A glutamate in a loop, with a histidine right beside it, is the landmark of this site on ribulose-phosphate 3-epimerase from seed plants. The starting antibody Fv was modelled against that loop and the helices nearby. All structures here were computed, and every verdict on binding is a prediction drawn from the modelled interface, with nothing measured.

Target: MGVTPKIAPSLLSSDFANLASEAKRMLDFGADWLHMDIMDGHFVPNLTIGAPVIESLRKHTKAYLDCHLLVTNPIDYVEPLGKAGASGFTFHVEVSKENWQELIQKIKLKGMRPGVALKPGTPIEEVYPLINSEHPVEMVLVMTVEPGFGGQKFMPEMMEKVRMLRNKYPSLDIEVDGGLGPSTIDVAASAECFGKSGEMLKNIAR

Starting Fv: VH: QVQLQQSDAELVKPGASVKISCKASGYTFTAFYIHWAKQKPEQGLEWIGYINPLYDTTKYNEKFKGKATLTADKSSSTAYMQLNSLTSEDSAVYFCKRSPYAHWGQGTTLTVSS VL: DIQMTQSPASLSVSVGETVTITCRASENVYGNLAWYQQKQGKSPQLLVYAASKLADGVPSRFSGSGSGTQYSLKINSLQSEDFGSYYCQHSSRNSSTFGGGTRLEIK

Predicted structure:
Amino acid sequence: MGVTPKIAPSLLSSDFANLASEAKRMLDFGADWLHMDIMDGHFVPNLTIGAPVIESLRKHTKAYLDCHLLVTNPIDYVEPLGKAGASGFTFHVEVSKENWQELIQKIKLKGMRPGVALKPGTPIEEVYPLINSEHPVEMVLVMTVEPGFGGQKFMPEMMEKVRMLRNKYPSLDIEVDGGLGPSTIDVAASAECFGKSGEMLKNIAR
Amino acid sequence: QVQLQQSDAELVKPGASVKISCKASGYTFTAFYIHWAKQKPEQGLEWIGYINPLYDTTKYNEKFKGKATLTADKSSSTAYMQLNSLTSEDSAVYFCKRSPYAHWGQGTTLTVSS
Amino acid sequence: DIQMTQSPASLSVSVGETVTITCRASENVYGNLAWYQQKQGKSPQLLVYAASKLADGVPSRFSGSGSGTQYSLKINSLQSEDFGSYYCQHSSRNSSTFGGGTRLEIK
Repeated sequence: MGVTPKIAPSLLSSDFANLASEAKRMLDFGADWLHMDIMDGHFVPNLTIGAPVIESLRKHTKAYLDCHLLVTNPIDYVEPLGKAGASGFTFHVEVSKENWQELIQKIKLKGMRPGVALKPGTPIEEVYPLINSEHPVEMVLVMTVEPGFGGQKFMPEMMEKVRMLRNKYPSLDIEVDGGLGPSTIDVAASAECFGKSGEMLKNIAR
Repeated sequence: QVQLQQSDAELVKPGASVKISCKASGYTFTAFYIHWAKQKPEQGLEWIGYINPLYDTTKYNEKFKGKATLTADKSSSTAYMQLNSLTSEDSAVYFCKRSPYAHWGQGTTLTVSS
Repeated sequence: DIQMTQSPASLSVSVGETVTITCRASENVYGNLAWYQQKQGKSPQLLVYAASKLADGVPSRFSGSGSGTQYSLKINSLQSEDFGSYYCQHSSRNSSTFGGGTRLEIK
């Protein structure tokens, strides 16, 4: 038996003036997690949301807040996001090679689930040490678009990374991020991972 | 600060069972695994297994399956190891250890004597 | 299960000498390897984690290195307090294994 696919729609393209109602709508349509893209303007050109927004949203929902940290120094965000009520803290391997052991430890001490993400150009082998650790990341996020740009097409060749992870780690949570919709979500499910939607789930739930 | 306090030394007869405790303090108990290790006199360390106290899931060294049972009590922040059907080969010091690094209990000496 | 072969099993050396202890894993452990020092009658104490990172409070005469299947602990300019037993350990989500240990004695 493979893992059951989950839906973690991103709030990036939602109406930020009405996040609580946007989140409720996504959950009412069957979202499992709410994906929160936190961008610092340096790892990627966009600046999006931070801990005060997560804290405000937490007051309106008990949902799993799947925070994706597109930031150059993720360790600085651990304490504020833990206090804000984030559920998952997913950092990029490209900016954590020297301190990921300390980073994972701090994430767990603040009550969050550690995850690791990688860009399309980053070899999958870069995350193997974090998965094989005594206290590993609990989830790997494989990006299927370049980070920081909306509206990009799903890169189906990135699914080879997902298949390699699943073959090597049968029970690992694997998330894919970018360009997912009704025509591509079944590709993600067949690789035994769960996907993220860039929009509300109502178009997917049909 | 992280502390792992183990129960006192035990003297038991062959065939009996014993339950060794490891009380954790100074951190969120459910956030980290508890590992157990065996050390016979003048010998090296041998990994027994771990428990993830968040989900009560365990992994065992194959050598210790059936010999050791690992449990945890979230409400008291205490991990337990039960050893069954004791023989003289089970006489050792047993350690608990918090994953990932650095934090060991003081050890519990088990003597199995007829 | 991953086998850990630690060598040498014992060493007799003088204060001021430099020693190297090695661990070989039967398969890649991805740098997830720790080194411990154990004094007689005491719990092990962490020296090195993640193959090469020195634990807090550990003197700089200790260093770890290695990758893949081959790892080493080096002790420069041995001090009298460095005598005792040394162990490597790999740990992963699925298993853990200690090396057989190295007893470091005064010559």

The pair in question is E134 and H135. Antibody residues are marked HC (heavy chain) or LC (light chain) and numbered sequentially along each chain; unmarked residues are the target's. Each step mutated the template, meaning the best design so far, and was compared with it.

## Step 1: HC P100Y

With HC P100Y, the modelled interface improved. Proline in CDR-H3 had rested against E134 and H135. Tyrosine kept H135, packed against Q101 and Q105, and hydrogen-bonded to the backbone of E102. Its longer reach probably helped by linking the loop to the helix. This became the template.

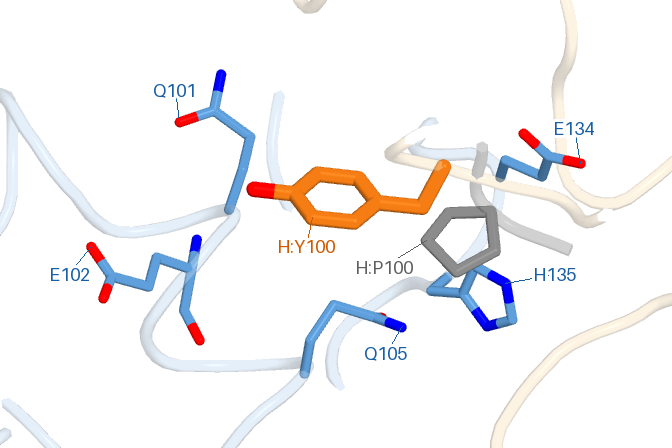
HC P100Y near Q101, E102, Q105 and H135, with the old side chain gray, the new one orange and target residues blue. The close-ups each come from a single predicted structure, whose polar contacts are dashed; the text counts only contacts that most of the models share.

## Step 2: LC N32I

LC N32I was predicted to bind far worse. The CDR-L1 asparagine had hydrogen-bonded to the backbone of N132 and leaned on S133, and the mutant had no reliable pose. Isoleucine's side chain cannot hydrogen-bond, which may have left that backbone without a partner.

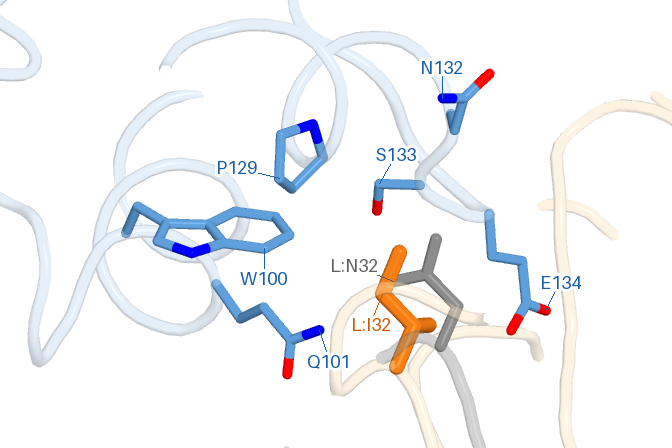
LC N32I beside P129, N132 and S133.

## Step 3: HC S99K

Predicted affinity decreased sharply with HC S99K. The CDR-H3 serine had nestled against E134 and H135, hydrogen-bonding to the latter. Lysine might seem a natural match for glutamate, but no convincing complex emerged, perhaps because the space was too tight.

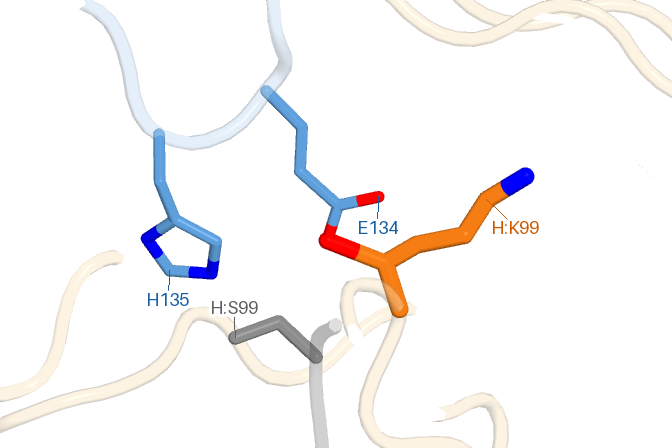
HC S99K next to E134 and H135.

## Step 4: LC Y30H+S91L

LC Y30H+S91L was a much poorer predicted binder. LC Y30 had covered Y128, P129 and N132, while LC S91 in CDR-L3 sat against E134. The pose became uncertain. A smaller ring or a greasy leucine beside the carboxylate could each have been responsible.

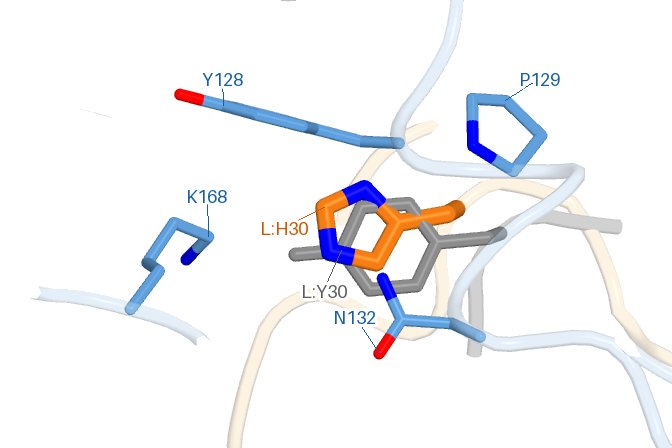
LC Y30H with Y128, P129, N132 and K168.

## Step 5: HC A31Y

HC A31Y left predicted affinity about the same. The CDR-H1 alanine had only grazed K108, L109 and H135, whereas tyrosine lay against K108, L109 and G111. The extra packing brought no clear benefit, and the template stayed.

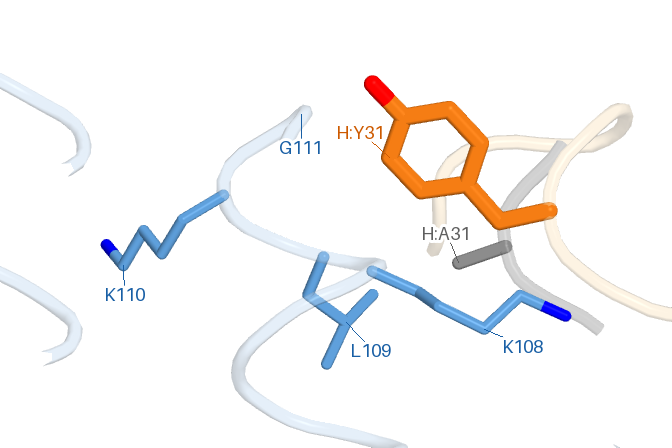
HC A31Y alongside K108, L109 and G111.

## Step 6: HC F32Y+Y101F

HC F32Y+Y101F gave a better predicted binder. In CDR-H1, HC Y32 kept the old ring's contact with Q105 but left L109, which HC T28 picked up. In CDR-H3, HC F101 brushed Q101 and E102, where tyrosine had made no lasting contact.

New hydrogen bonds ran from the HC A31 backbone to Q105 and from HC Y33 to the E134 backbone. CDR-H1 may have settled more snugly, though neither mutation could be credited alone. Both entered the template.

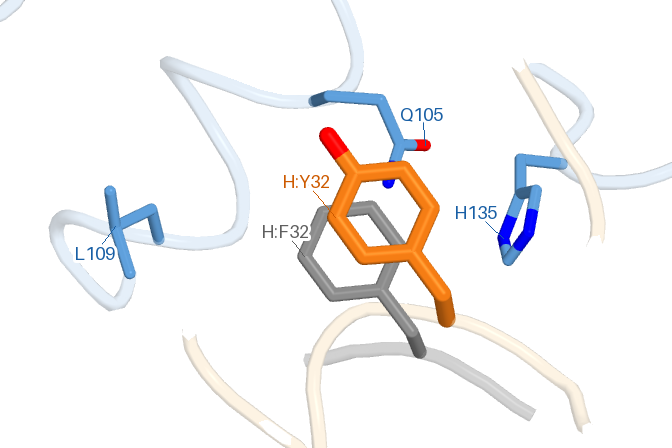
HC F32Y among Q105, L109 and H135.

## Step 7: HC S99D + LC S92H

The modelled interface deteriorated badly with HC S99D + LC S92H, and no dependable pose remained. HC S99 had bonded to H135, while LC S92 had only skimmed N132, S133 and E134. Aspartate near E134 could have caused repulsion, although the bulkier histidine may also have contributed.

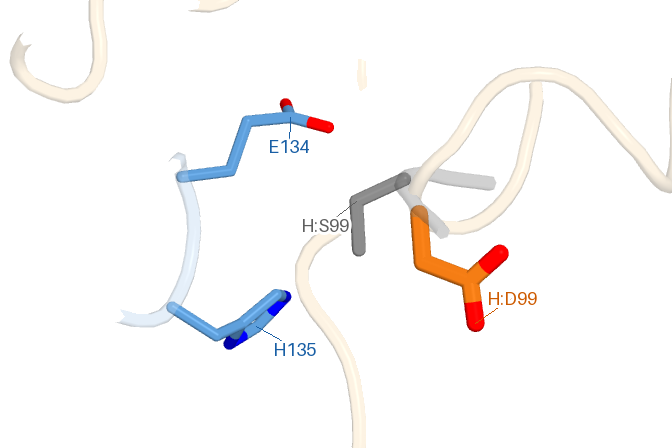
HC S99D near E134 and H135, with the variant overlaid on the earlier design's pose.

## Step 8: HC Y32Q+Y33T + LC A50N

HC Y32Q+Y33T + LC A50N was predicted to bind much worse. HC Q32 made only glancing contact with Q105, where tyrosine had packed. HC T33 traded a bond to the E134 backbone for bonds to its side chain and to H135. In CDR-L2, LC N50 turned a faint touch on Q101 into a hydrogen bond, and LC K53 gained a salt bridge with E98.

However, HC Y100 lost Q105 and LC N32 lost its bond to N132. Weaker packing on Q105 plausibly outweighed the polar gains.

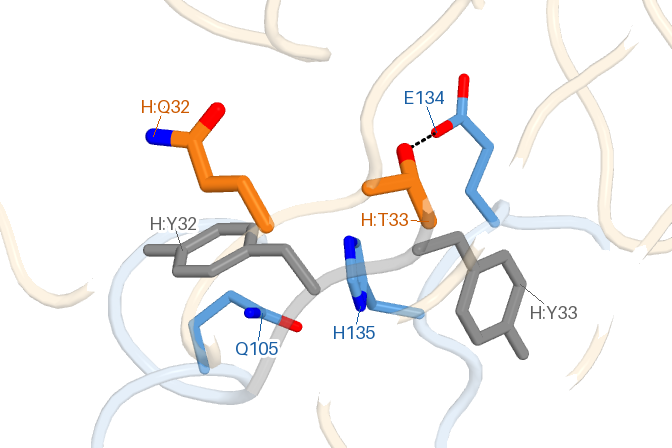
HC Y32Q+Y33T facing Q105, E134 and H135.

## Step 9: HC A31Y + LC N32R+K53L

Predicted affinity decreased steeply for HC A31Y + LC N32R+K53L, whose pose could not be trusted. The HC A31 backbone had bonded to Q105, LC N32 to the backbones of P129 and N132, and LC K53 to Q101 and the E98 backbone. Since HC A31Y had been neutral on an earlier template, suspicion fell on the long arginine and the nonpolar leucine.

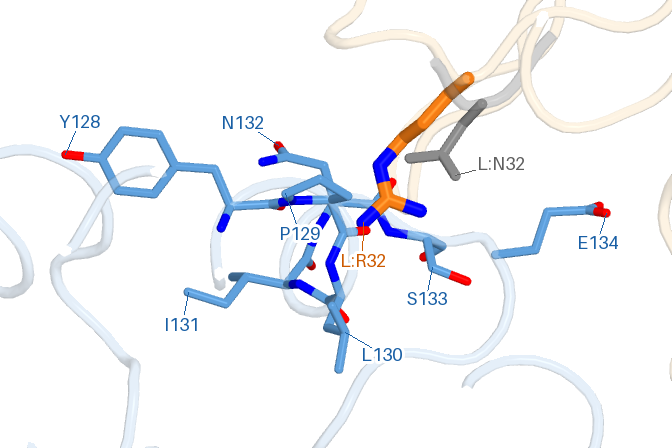
LC N32R near P129, N132 and S133, with the variant superimposed on the earlier design's pose.

## Step 10: HC Y32F + LC Y30W

HC Y32F + LC Y30W made a poorer predicted binder. HC F32 touched L109 and H135 as well as Q105, but the HC T28 contact and HC A31 bond from step 6 disappeared. LC W30 still covered Y128, P129 and N132, yet lost tyrosine's hydrogen bond to K168, and LC N32 let go of P129. Either missing hydroxyl may have mattered.

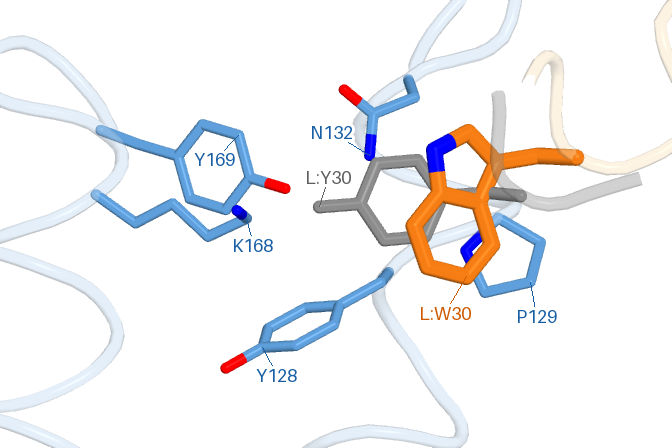
LC Y30W against Y128, P129, N132 and K168.

## Step 11: HC Y33Q + LC K53R

With HC Y33Q + LC K53R, the modelled interface deteriorated markedly. Glutamine retained the bond to the E134 backbone but gave up tyrosine's packing on H135. Arginine held the E98 backbone but dropped Q101. Each did only part of its predecessor's job, a likely reason for the decline.

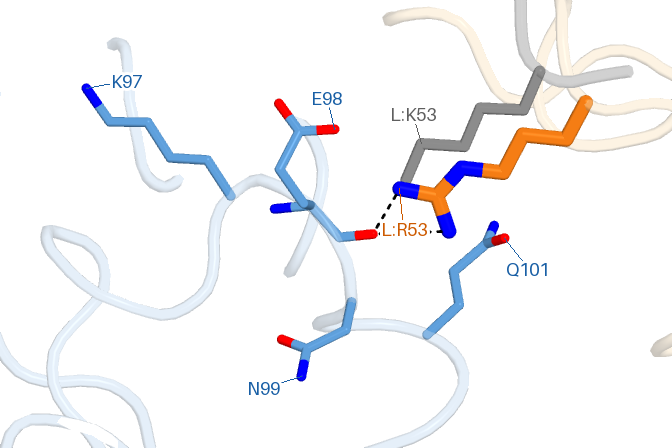
LC K53R near E98 and Q101.

## Step 12: HC F101S + LC S91G+R93Y

HC F101S + LC S91G+R93Y was a far poorer predicted binder. HC S101 lost the light touch on Q101 and E102, and LC G91 exchanged packing on E134 for a backbone bond with S133. In CDR-L3, LC Y93 kept P136, added I131 and Y169, and moved its backbone bond from S133 to I131. Meanwhile, HC A31, HC Y33 and HC S99 lost their bonds to Q105, E134 and H135, suggesting a loosened central grip.

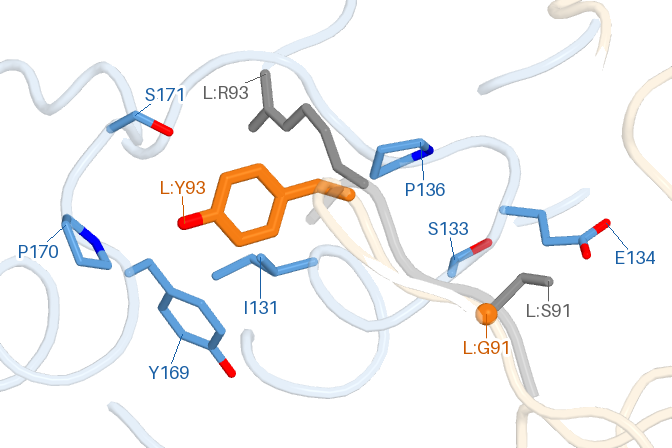
LC S91G+R93Y near I131, S133, E134, P136 and Y169, with the old binder laid over the new pose.

## Step 13: HC A31P+Y33T+Y100P

Predicted affinity increased with HC A31P+Y33T+Y100P. HC P31 preserved the backbone bond to Q105 and added packing on L109. HC T33 packed against and hydrogen-bonded to both E134 and H135, where tyrosine had bonded only to the E134 backbone. HC P100 kept Q105 and H135 but gave up Q101, S133 and E134.

HC H35 and HC Y50 closed in on E134, and HC Y55 bonded to E138, although HC S99 and LC N32 each lost a bond. Replacing two large rings may have let the loop sit deeper. All three mutations were carried forward, with their individual shares unknown.

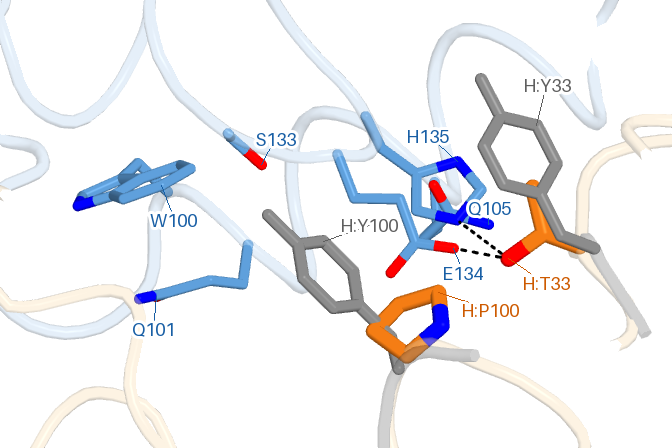
HC Y33T+Y100P around Q105, E134 and H135.

## Step 14: HC Y32F+F101Y + LC N32E

HC Y32F+F101Y + LC N32E was predicted to bind far worse and yielded no credible pose. It undid step 6, altering the rings on Q105 and on Q101 and E102. It also removed the amide bonded to the P129 backbone. A charged glutamate cannot donate that bond, one possible cause among the three changes.

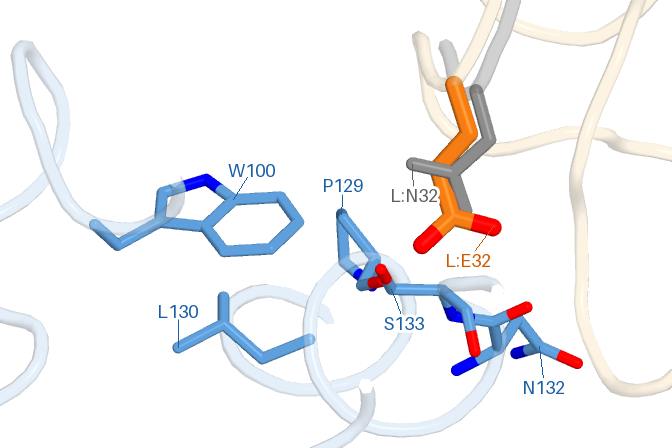
LC N32E near P129, N132 and S133, with the variant placed on the earlier design's pose.

## Step 15: HC F101T + LC R93Y

For HC F101T + LC R93Y, predicted affinity decreased. HC T101 abandoned Q101 and E102 and merely grazed E134. LC Y93 spread over I131, P136, Y169, S171 and L172 and hydrogen-bonded to S171, but lost arginine's backbone bonds with N132 and S133. The wider footprint apparently did not repay those losses.

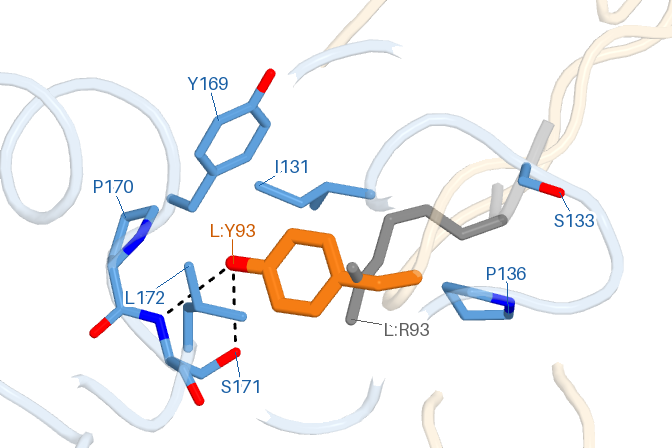
LC R93Y among I131, P136, Y169, S171 and L172.

## What the target wants

The best design came from step 13, a far better predicted binder than the start, with a confidently modelled interface. It carried HC A31P+F32Y+Y33T+Y101F, with proline restored at HC 100 and the light chain unchanged.

Final Fv: VH: QVQLQQSDAELVKPGASVKISCKASGYTFTPYTIHWAKQKPEQGLEWIGYINPLYDTTKYNEKFKGKATLTADKSSSTAYMQLNSLTSEDSAVYFCKRSPFAHWGQGTTLTVSS VL: DIQMTQSPASLSVSVGETVTITCRASENVYGNLAWYQQKQGKSPQLLVYAASKLADGVPSRFSGSGSGTQYSLKINSLQSEDFGSYYCQHSSRNSSTFGGGTRLEIK

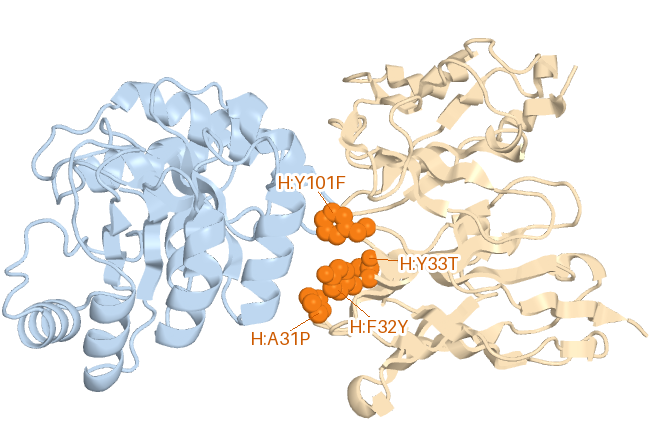
The final complex, with the target pale blue, the binder pale orange and side chains that differ from the start as orange spheres.

The predictions favor surrounding E134 and H135 with compact hydrogen-bonding side chains: HC T33, HC H35 and HC S99, with LC S91 alongside. Threonine at HC 33 appeared in both a gain and a loss, so its neighbors seem to matter. Along the helix from Q101 to L109, they favor rings: HC P31, HC Y32 and HC F101, plus proline or tyrosine at HC 100, depending on context.

On the light chain, they favor partners for the target's backbone, namely LC N32, LC K53 and LC R93, together with LC Y30 covering Y128 and P129 and bonding to K168.

They argue against replacing LC N32, putting a larger, charged residue at HC 99, or trading central contacts for extra ones at the rim. Only LC N32I and HC S99K were shown to hurt the prediction on their own, so the other cautions rest on combined mutations.